Student: The target is a DUF47 family protein from a Candidatus Lokiarchaeota archaeon, possibly just one domain of it: MKLIKDKKNELDNVNKEFLAETLNGSALLHEALSTFIDDKLKKESIEGVIEAERKCDLLKEKYTQVLFKDKRALPFLIEDRYNILMMIDSVNDKMEFFSRFLEVYPFKLYKEIKGEFKNLSNSVAQGVEELVNTAILIETDFDGAYKKTFKIEEKKREARTAKFNLLGKLYKMKDDPTRVYLTSKLVTYIYDIVAWVEETSDYLRGLIIRYPSR

The starting minibinder is: MLEELEQQVVDALKNSGAKTAEELADVFDKTFDEILENNPDLSDEDIFELLEVALDYVFLKVNNGGSLKKGHDFFSEFFFSVISRFFRRLFRRR

Predicted structure:
């Protein structure tokens, strides 16, 4: 009994740390994007996102070690806990990739798209926050978590609309096609973050349906 | 299925033997028209992804070719050739 409670507590503590660092990485990315939109991007913000992803990788490894060390019964299957971890890890990987791309992106953002790009950035930050809250809630409140998965879907729909409005504007610009193309990659890469957030949310919704309360 | 269509676009461009940006744009346009005819249920999003795959392929190919100016001019000619036709096709489906 004590060993099962100790494992559950250790998993919960590592998971909370992982999710908190995921949220920290998202907040730092949002700050980096805000300063980029204002033509004042600071390398410190990018470095912060990269460091947050590195910490998430370490916590992922620690969680995995604890999860598979002793395969005792847990509320979810060990495989489902691992899948949740890996899907959220992919969110962190995409945030880190985008930050590295932003670091080498050689242009200022077109003035014509700054407003809608900011809306897209906000949708990503809100989507990650809702995903973290859903992942926390699913341990204790299936109804609450279930409702949040639909809020995430709403954020993805908003982001999708912004993406295609931005792409439409970008491809019609009369400017250097290389700059237009690289700017379209910014839009696509940042959208990919919220798209994966929503994929993770769909997985969580499926868990809630398959695992009735005990 | 979208992945198969994306590979079809890449393979058509890769195997075309086209020597100019305009010839390569014509290859894309022909392949794209075939895909749209054979897949009437593709979403606008899927159609944009097919364009992005083509642009990715050509951008990477010309930047591996050794001349930055020649690569930039080739990509620019390809880009302008395909973009104007792309939007006419997209709006026609709606």
């Amino acid at each position: 009994m004590k060993l099962i409670k100790d494992k559950k507590n250790e998993l919960d503590n590592v998971n909370k740390e992982f999710l908190a660092e995921t949220l920290n990485g998202s907040a730092l990315l949002h700050e980096a994007l805000s300063t980029f939109i204002d033509d004042k991007l600071k390398k410190e913000s990018i470095e912060g996102v990269i460091e947050a992803e590195r910490k998430c990788d370490l916590l992922k490894e620690k969680y995995t070690q604890v999860l598979f060390k002793d395969k005792r019964a847990l509320p979810f299957l060990i495989e489902d806990r691992y899948n949740i971890l890996m899907m959220i890890d992919s969110v962190n990987d995409k945030m880190e990739f985008f930050s590295r791309f932003l670091e080498v992106y050689p242009f200022k953002l077109y003035k014509e798209i700054k407003g809608e790009f900011k809306n897209l950035s906000n949708s990503v930050a809100q989507g990650v926050e809702e995903l973290v809250n859903t992942a926390i809630l699913i341990e204790t409140d299936f109804d609450g978590a279930y409702k949040k998965t639909f809020k995430i879907e709403e954020k993805k729909r908003e982001a999708r609309t912004a993406k295609f409005n931005l792409l439409g504007k970008l491809y019609k610009m009369k400017d250097d096609p290389t700059r237009v193309y690289l700017t379209s990659k910014l839009v696509t890469y940042i959208y990919d973050i919220v798209a994966w957030v929503e994929e993770t949310s769909d997985y969580l919704r499926g868990l809630i349906i398959r695992y009735p309360s005990r | 299925m979208l992945e198969e269509l994306e590979q079809q676009v890449v393979d058509a461009l890769k195997n075309s033997g086209a020597k100019t940006a305009e010839e390569l744009a014509d290859v894309f346009d022909k392949t794209f028209d075939e895909i749209l005819e054979n897949n009437p249920d593709l979403s606008d999003e899927d159609i944009f992804e097919l364009l992005e795959v083509a642009l990715d392929y050509v951008f990477l190919k010309v930047n591996n070719g050794g001349s930055l100016k020649k690569g930039h001019d080739f990509f620019s000619e390809f880009f302008f050739s395909v973009i104007s036709r792309f939007f006419r096709r997209l709006f026609r489906r709606r």

Where do they meet?

Tutor: On a mostly helical stretch of the target. Phe164, Leu167, Tyr171, Pro177, Val180 and Tyr181 offer nonpolar surface, accompanied by the charged Arg160, Lys163, Asp176 and Lys185. The binder, numbered 1 to 94, faces them with its third and fourth helices. Every structure here is modeled, and every verdict on binding is computed rather than measured. Each mutant is compared with the template, meaning the best design so far.

Student: Does F79L+F80L+F87G push the binder's affinity up or down?

Tutor: Down, and far down, in the prediction. In the template's fourth helix, Phe79 rests on the target's Tyr171, Pro177 and Val180, Phe80 on Pro177, and Phe87 on Tyr171 and Lys172. The mutant has no reliable placement. Losing three rings probably strips away nonpolar contact, and glycine may loosen the helix, but no single replacement can be blamed.

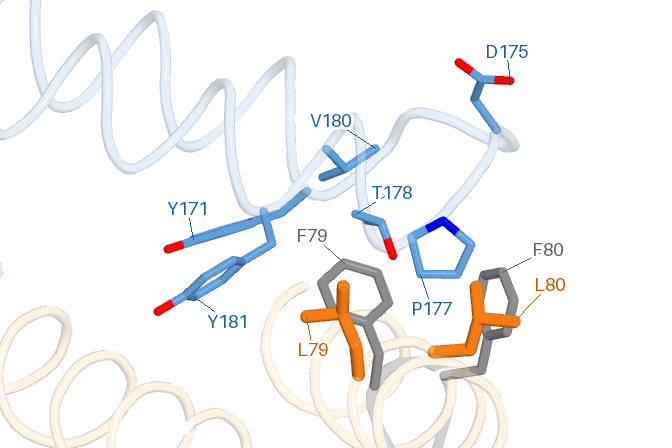
F79L and F80L near target Tyr171, Pro177 and Val180, with old side chains gray, new ones orange and target residues blue. Each close-up shows one of several predicted models, with close polar atoms joined by dashes; the discussion ignores those that don't recur across predictions.

Student: I'm curious whether F59I leaves the target bound more firmly than the template does.

Tutor: No, less firmly, as predicted. Phe59, in the binder's third helix, lies against the target's Thr178 and Tyr181. With isoleucine, the arrangement of the complex becomes uncertain. A shorter, branched side chain may not cover what the flat ring covers.

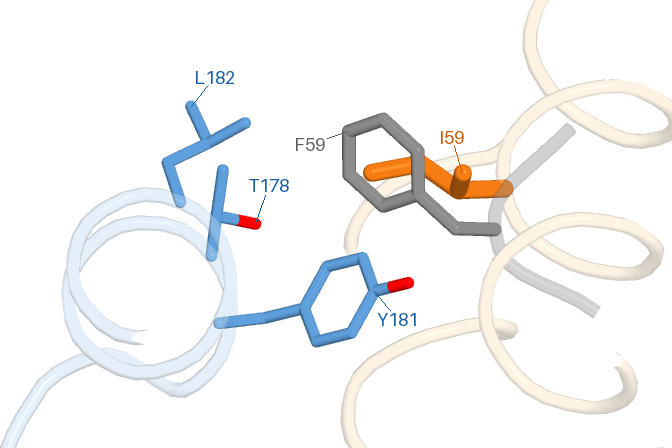
F59I beside target Thr178, Tyr181 and Leu182.

Student: Does F75Y strengthen the binder's hold?

Tutor: No, predicted binding gets much weaker. Phe75, in the fourth helix, nestles against the target's Pro177 and Tyr181, and the mutant settles into no convincing position. Tyrosine adds only a hydroxyl, so I infer that this spot lacks either room or a hydrogen-bonding partner for it.

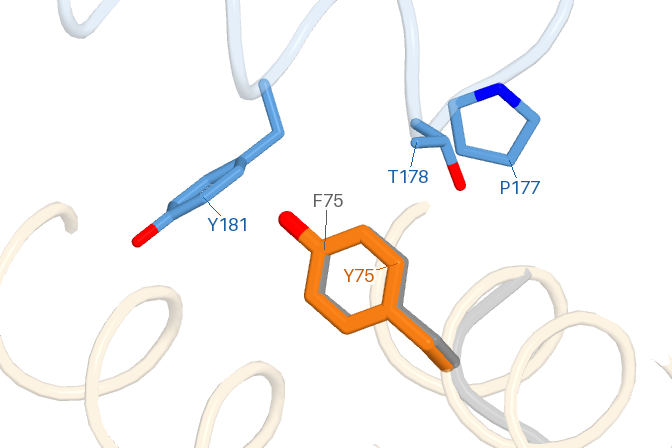
F75Y beside target Pro177, Thr178 and Tyr181.

Student: Which way does F59L move affinity?

Tutor: Down sharply, by the computation. Again the ring that meets the target's Thr178 and Tyr181 is gone, and the docking is unreliable. Leucine suits a helix better than isoleucine does, yet both lose, suggesting that position 59 needs phenylalanine's size or flatness as well as its hydrophobicity.

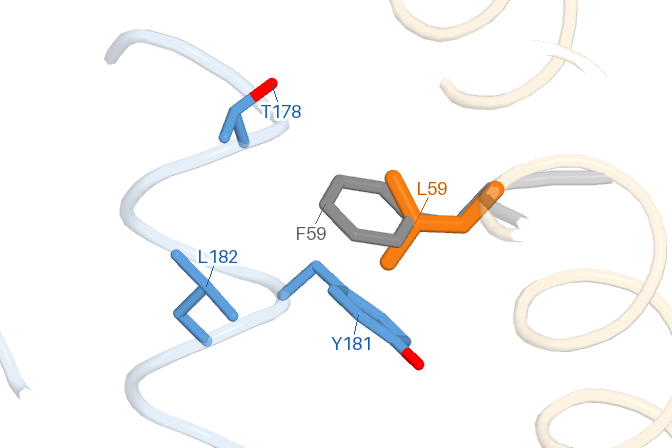
F59L, laid onto the earlier design's pose, with target Thr178, Tyr181 and Leu182.

Student: Is the target held more firmly with F48Y?

Tutor: Yes, it is predicted to be. Phe48, in the third helix, sits against the target's Phe164, Leu167 and Tyr171, and Tyr48 keeps the same partners. No new hydrogen bond appears, so the contacts don't explain the gain. The ring may preserve the fit while its hydroxyl stays accessible to water. This mutant becomes the template.

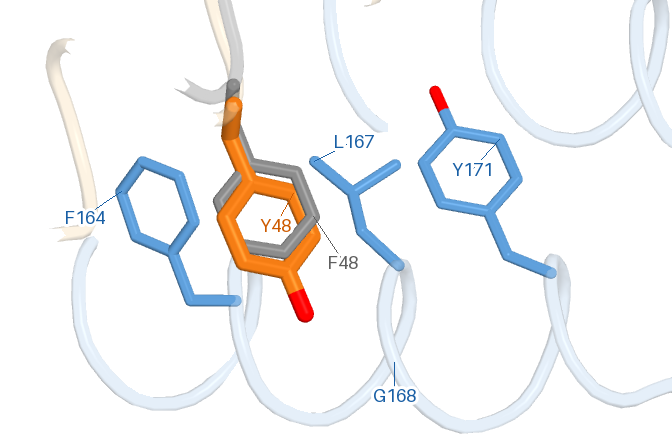
F48Y among target Phe164, Leu167, Gly168 and Tyr171.

Student: Does E45D tighten the grip?

Tutor: No, modeled binding weakens. In the template, the third helix's Glu45 forms a salt bridge with the target's Arg160 and leans on both Arg160 and Phe164. Asp45 keeps its ties to Arg160 but no longer reaches Phe164, and the binder's His72 stops packing against the target's Asp176. With the charge preserved, the shorter reach is a plausible cause.

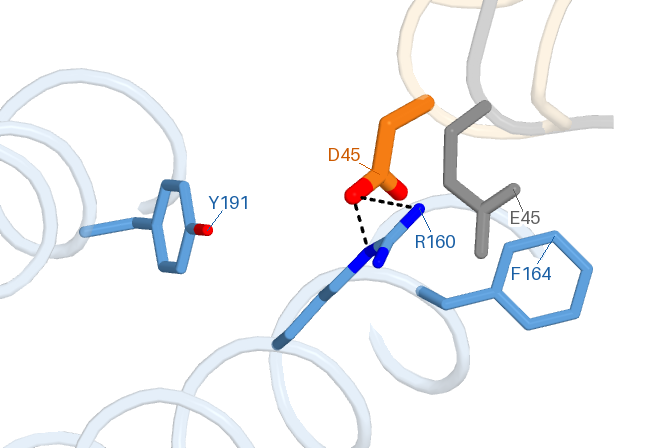
E45D near target Arg160, Phe164 and Tyr191.

Student: What about L51A: up or down?

Tutor: Down by a wide margin, the prediction says. Leu51, in the third helix, presses on the target's Tyr171, and the alanine mutant cannot be placed with confidence. A lone methyl probably leaves a gap beside that ring, which several binder side chains surround.

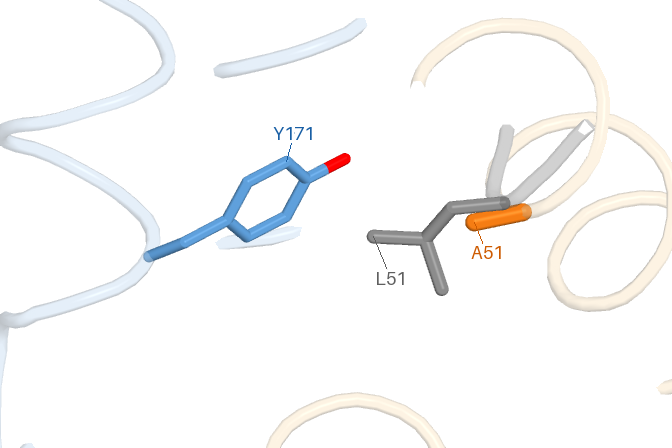
L51A next to target Tyr171.

Student: With Tyr48 now in place, does F75Y bind the target more firmly?

Tutor: No, far less firmly in the model. Phe75 here contacts the target's Pro177, Thr178 and Tyr181, and tyrosine again leaves the binding arrangement unresolved. The same hydroxyl that helps at position 48 costs heavily here in both backgrounds, so its surroundings seem to decide its value.

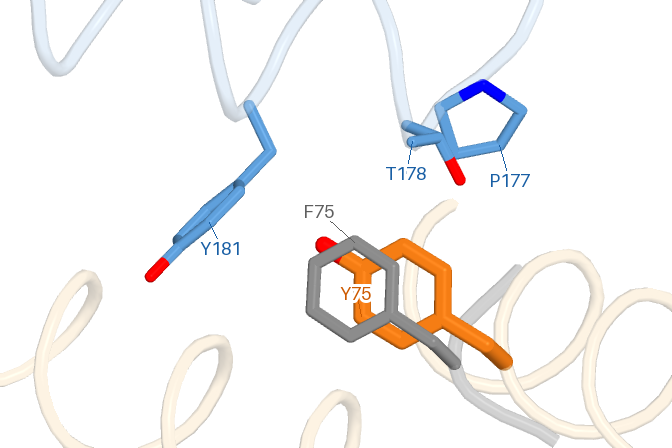
F75Y in the Tyr48 binder, with target Pro177, Thr178 and Tyr181.

Student: Does F87Y strengthen binding?

Tutor: No, binding is expected to weaken. Phe87 lies across the target's Tyr171 and Lys172, whereas Tyr87 keeps only Tyr171. Lysine's long carbon chain is a useful surface for a ring, and accommodating the hydroxyl may shift the ring off it.

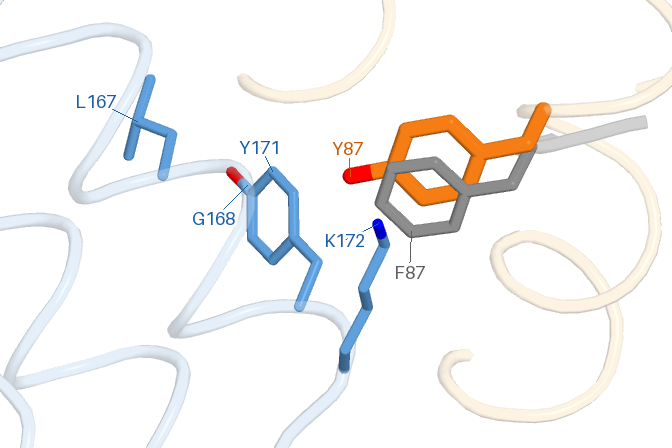
F87Y near target Leu167, Gly168, Tyr171 and Lys172.

Student: Does E52Q+F79H+R85N raise or lower affinity?

Tutor: It lowers the computed affinity. The binder's Glu52 hydrogen-bonds to the target's Thr188, while Gln52 bonds to Tyr171 instead. His79 retains Pro177 but gives up the contacts Phe79 makes with Tyr171 and Val180. Position 85 has no lasting target contact either way, and His72 again loses its packing on Asp176. A smaller, more polar ring at 79 seems a poor match for those nonpolar partners, though the effects can't be separated.

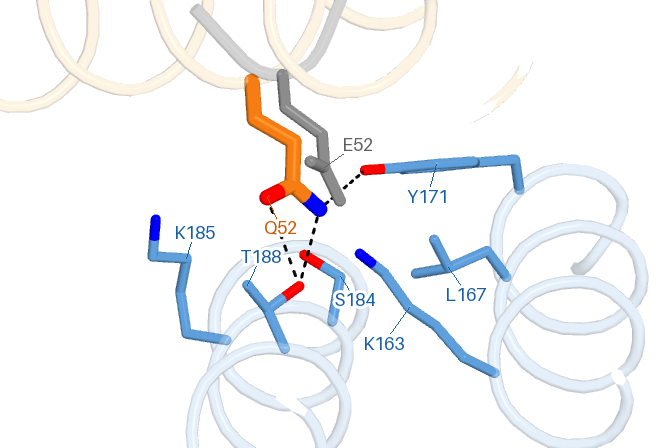
E52Q with target Lys163, Tyr171, Lys185 and Thr188.

Student: Would E45V+Y48L+F87W hold the target more firmly than the template?

Tutor: No, much less firmly, according to the prediction. Val45 still touches the target's Arg160 and Phe164 but cannot form a salt bridge. Leu48 keeps Phe164 and Tyr171 and loses Leu167. Trp87 adds Gly168 to Tyr171 and Lys172, while His72's packing on Asp176 disappears. Whatever the larger ring offers apparently doesn't offset the losses, though tryptophan's own effect is unknown.

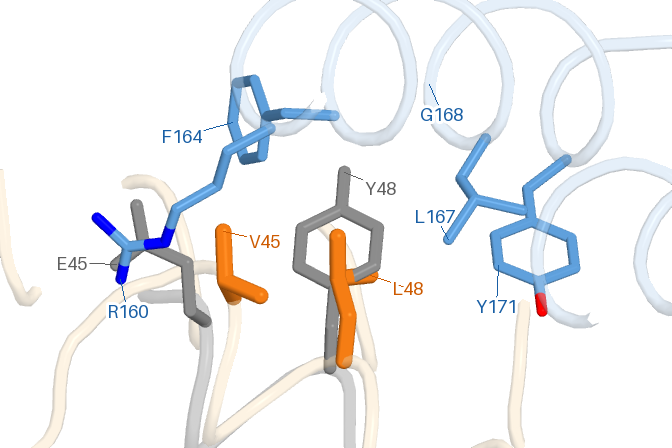
Y48L and E45V with target Arg160, Phe164, Leu167 and Tyr171.

Student: Does E45R+E52Q+F75A improve the hold?

Tutor: No, predicted binding falls steeply, and no dependable complex emerges. Arginine puts a positive charge where Glu45 pairs with the target's Arg160. Glutamine neutralizes Glu52, the partner of Thr188, and alanine removes the ring lying on Pro177, Thr178 and Tyr181. Repulsion and a cavity are both plausible, but neither is isolated.

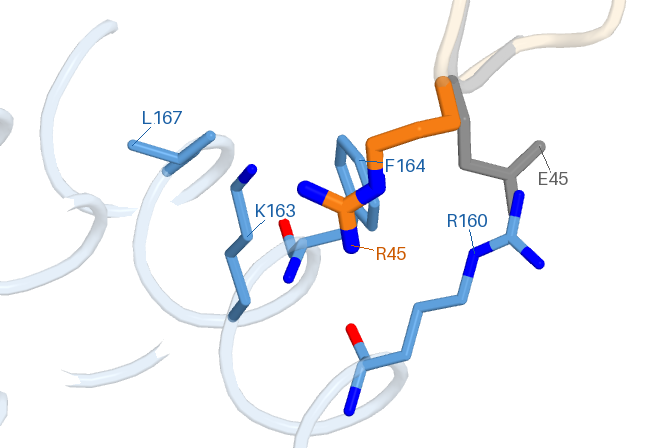
E45R, laid onto the earlier design's pose, near target Arg160, Lys163 and Phe164.

Student: Does F80N send affinity up or down?

Tutor: Up, in the prediction. Phe80, in the fourth helix, rests only on the target's Pro177, and Asn80 merely grazes it. Reduced contact doesn't itself explain a gain. Perhaps this is a rim position, where a small polar side chain suits the water and lets its neighbors settle. The template now carries F48Y+F80N.

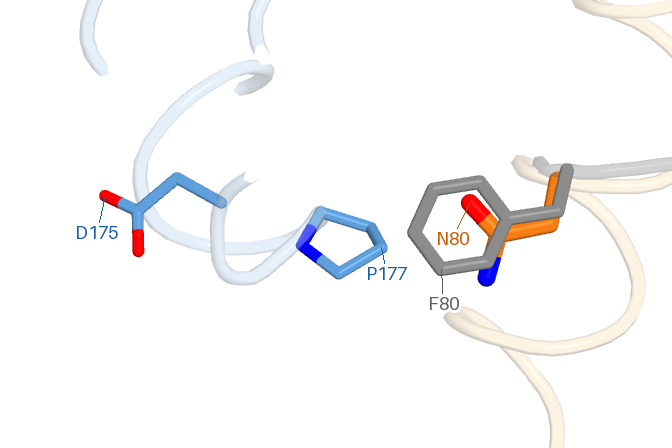
F80N near target Asp175 and Pro177.

Student: Is the target bound more firmly with E49I+L55I+D56N?

Tutor: No, less firmly, as modeled. All three lie in the third helix. Glu49 only brushes the target's Lys163, and Ile49 only brushes Phe164. Leu55 spans Tyr171 and Tyr181, but Ile55 reaches just Tyr181. Asn56 keeps Asp56's hydrogen bond to Tyr181 while losing the salt bridge to Lys185. The binder's Phe59 also comes off Leu182, and Phe75 off Thr178. Even similar side chains seem to disturb this region, though the cost can't be apportioned.

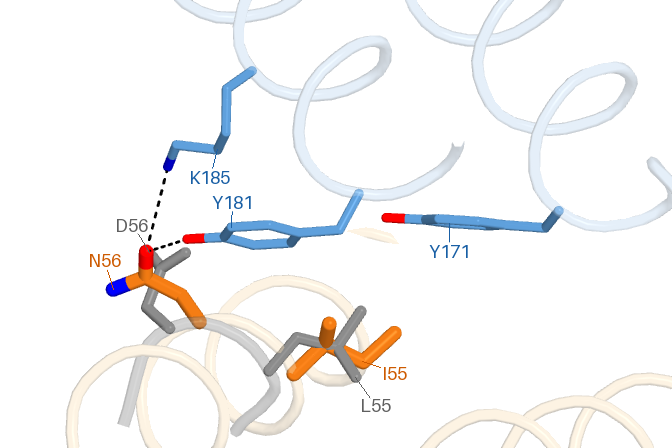
L55I and D56N with target Tyr171, Tyr181 and Lys185.

Student: Does L51Y+D56P+F75L strengthen the interaction?

Tutor: No, it is computed to be far weaker, with no trustworthy placement. Tyrosine may crowd the spot where Leu51 meets the target's Tyr171. Proline tends to disrupt helices and cannot reproduce Asp56's bonds to Tyr181 and Lys185. Leucine takes away Phe75's ring from Pro177, Thr178 and Tyr181. Any of these could contribute.

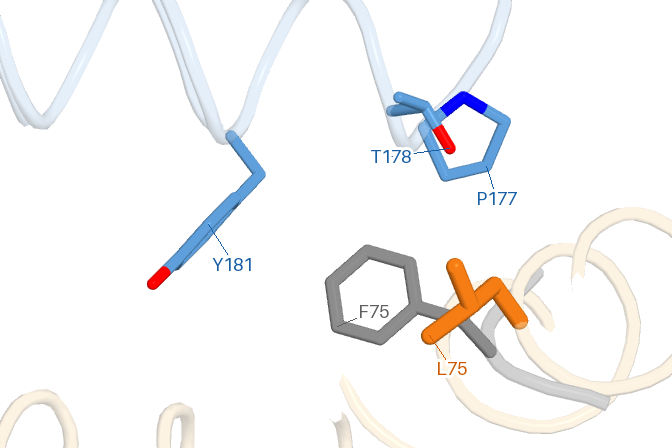
F75L, laid onto the earlier design's pose, with target Pro177, Thr178 and Tyr181.

Student: Which direction does M1G+S76T+R94H take affinity?

Tutor: Up, the model predicts. Positions 1 and 94, at the binder's ends, make no steady contact with the target before or after. Thr76, in the fourth helix, touches the target's Pro177 as Ser76 does, and the binder's Glu52 gains a salt bridge to Lys163. Threonine's extra methyl may improve the fit, but the gain belongs to the set, and all three replacements enter the template.

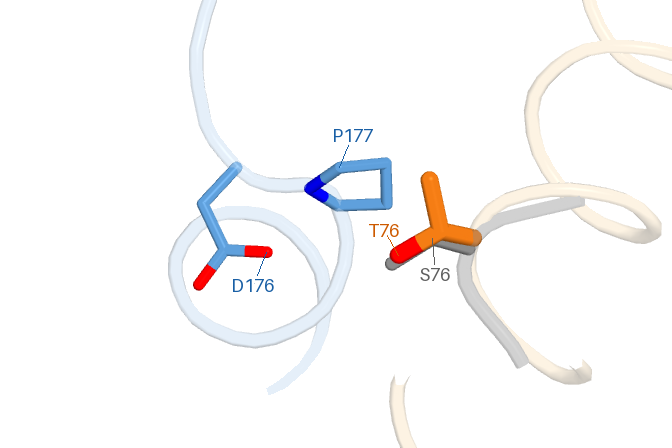
S76T beside target Asp176 and Pro177.

Student: Does N38D leave the target more firmly bound?

Tutor: No, about as firmly, by prediction. Position 38, in the binder's second helix, has no sustained target contact as either residue. The salt bridge from Glu45 to the target's Arg160 drops out with no clear cost, which cautions against leaning too hard on that one pair. The template keeps Asn38.

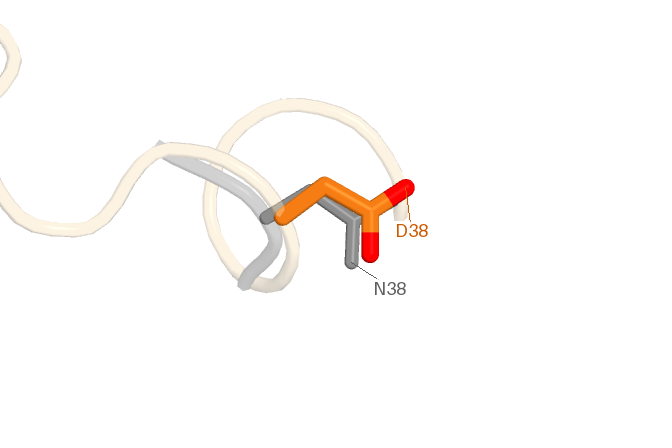
N38D, with no target residue close enough to be drawn.

Student: Which design is best overall?

Tutor: The one carrying M1G+F48Y+S76T+F80N+R94H, which has a confidently modeled interface and is predicted to bind far better than the start: GLEELEQQVVDALKNSGAKTAEELADVFDKTFDEILENNPDLSDEDIYELLEVALDYVFLKVNNGGSLKKGHDFFTEFFNSVISRFFRRLFRRH

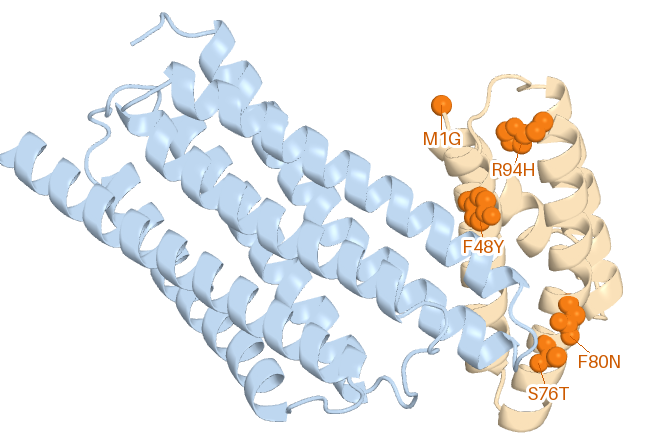
The final complex, with the target pale blue, the binder pale orange and side chains that differ from the start as orange spheres.

Student: So what does this target want from a binder?

Tutor: The predictions favor closely fitted nonpolar side chains around the target's Tyr171, Pro177 and Tyr181. The clearest cases are leucine at binder position 51 and phenylalanine at 59, 75 and 87, where every single replacement tried lowers predicted binding. Tyrosine is favored at 48, lying along the target's Phe164, Leu167, Gly168 and Tyr171. Leu55 and Phe79 look worth keeping, though they change only in combinations, and Ile83 adds an untested contact with Tyr171.

Around that core, the models favor acids facing the target's positive charges: Glu45 at Arg160, Glu52 at Lys163 and Thr188, and Asp56 at Lys185 and Tyr181. The binder's His72 hydrogen-bonds to the target's Asp176. Beside Pro177, asparagine does better than phenylalanine at 80, and threonine at 76 has support as part of a set.

The predictions argue against shortening 45 or 51, trading the ring at 59 for a branched chain, and adding a hydroxyl at 75 or 87. Glycine or proline in the contact helices and a positive charge facing Arg160 also look risky, although that evidence comes only from combined replacements.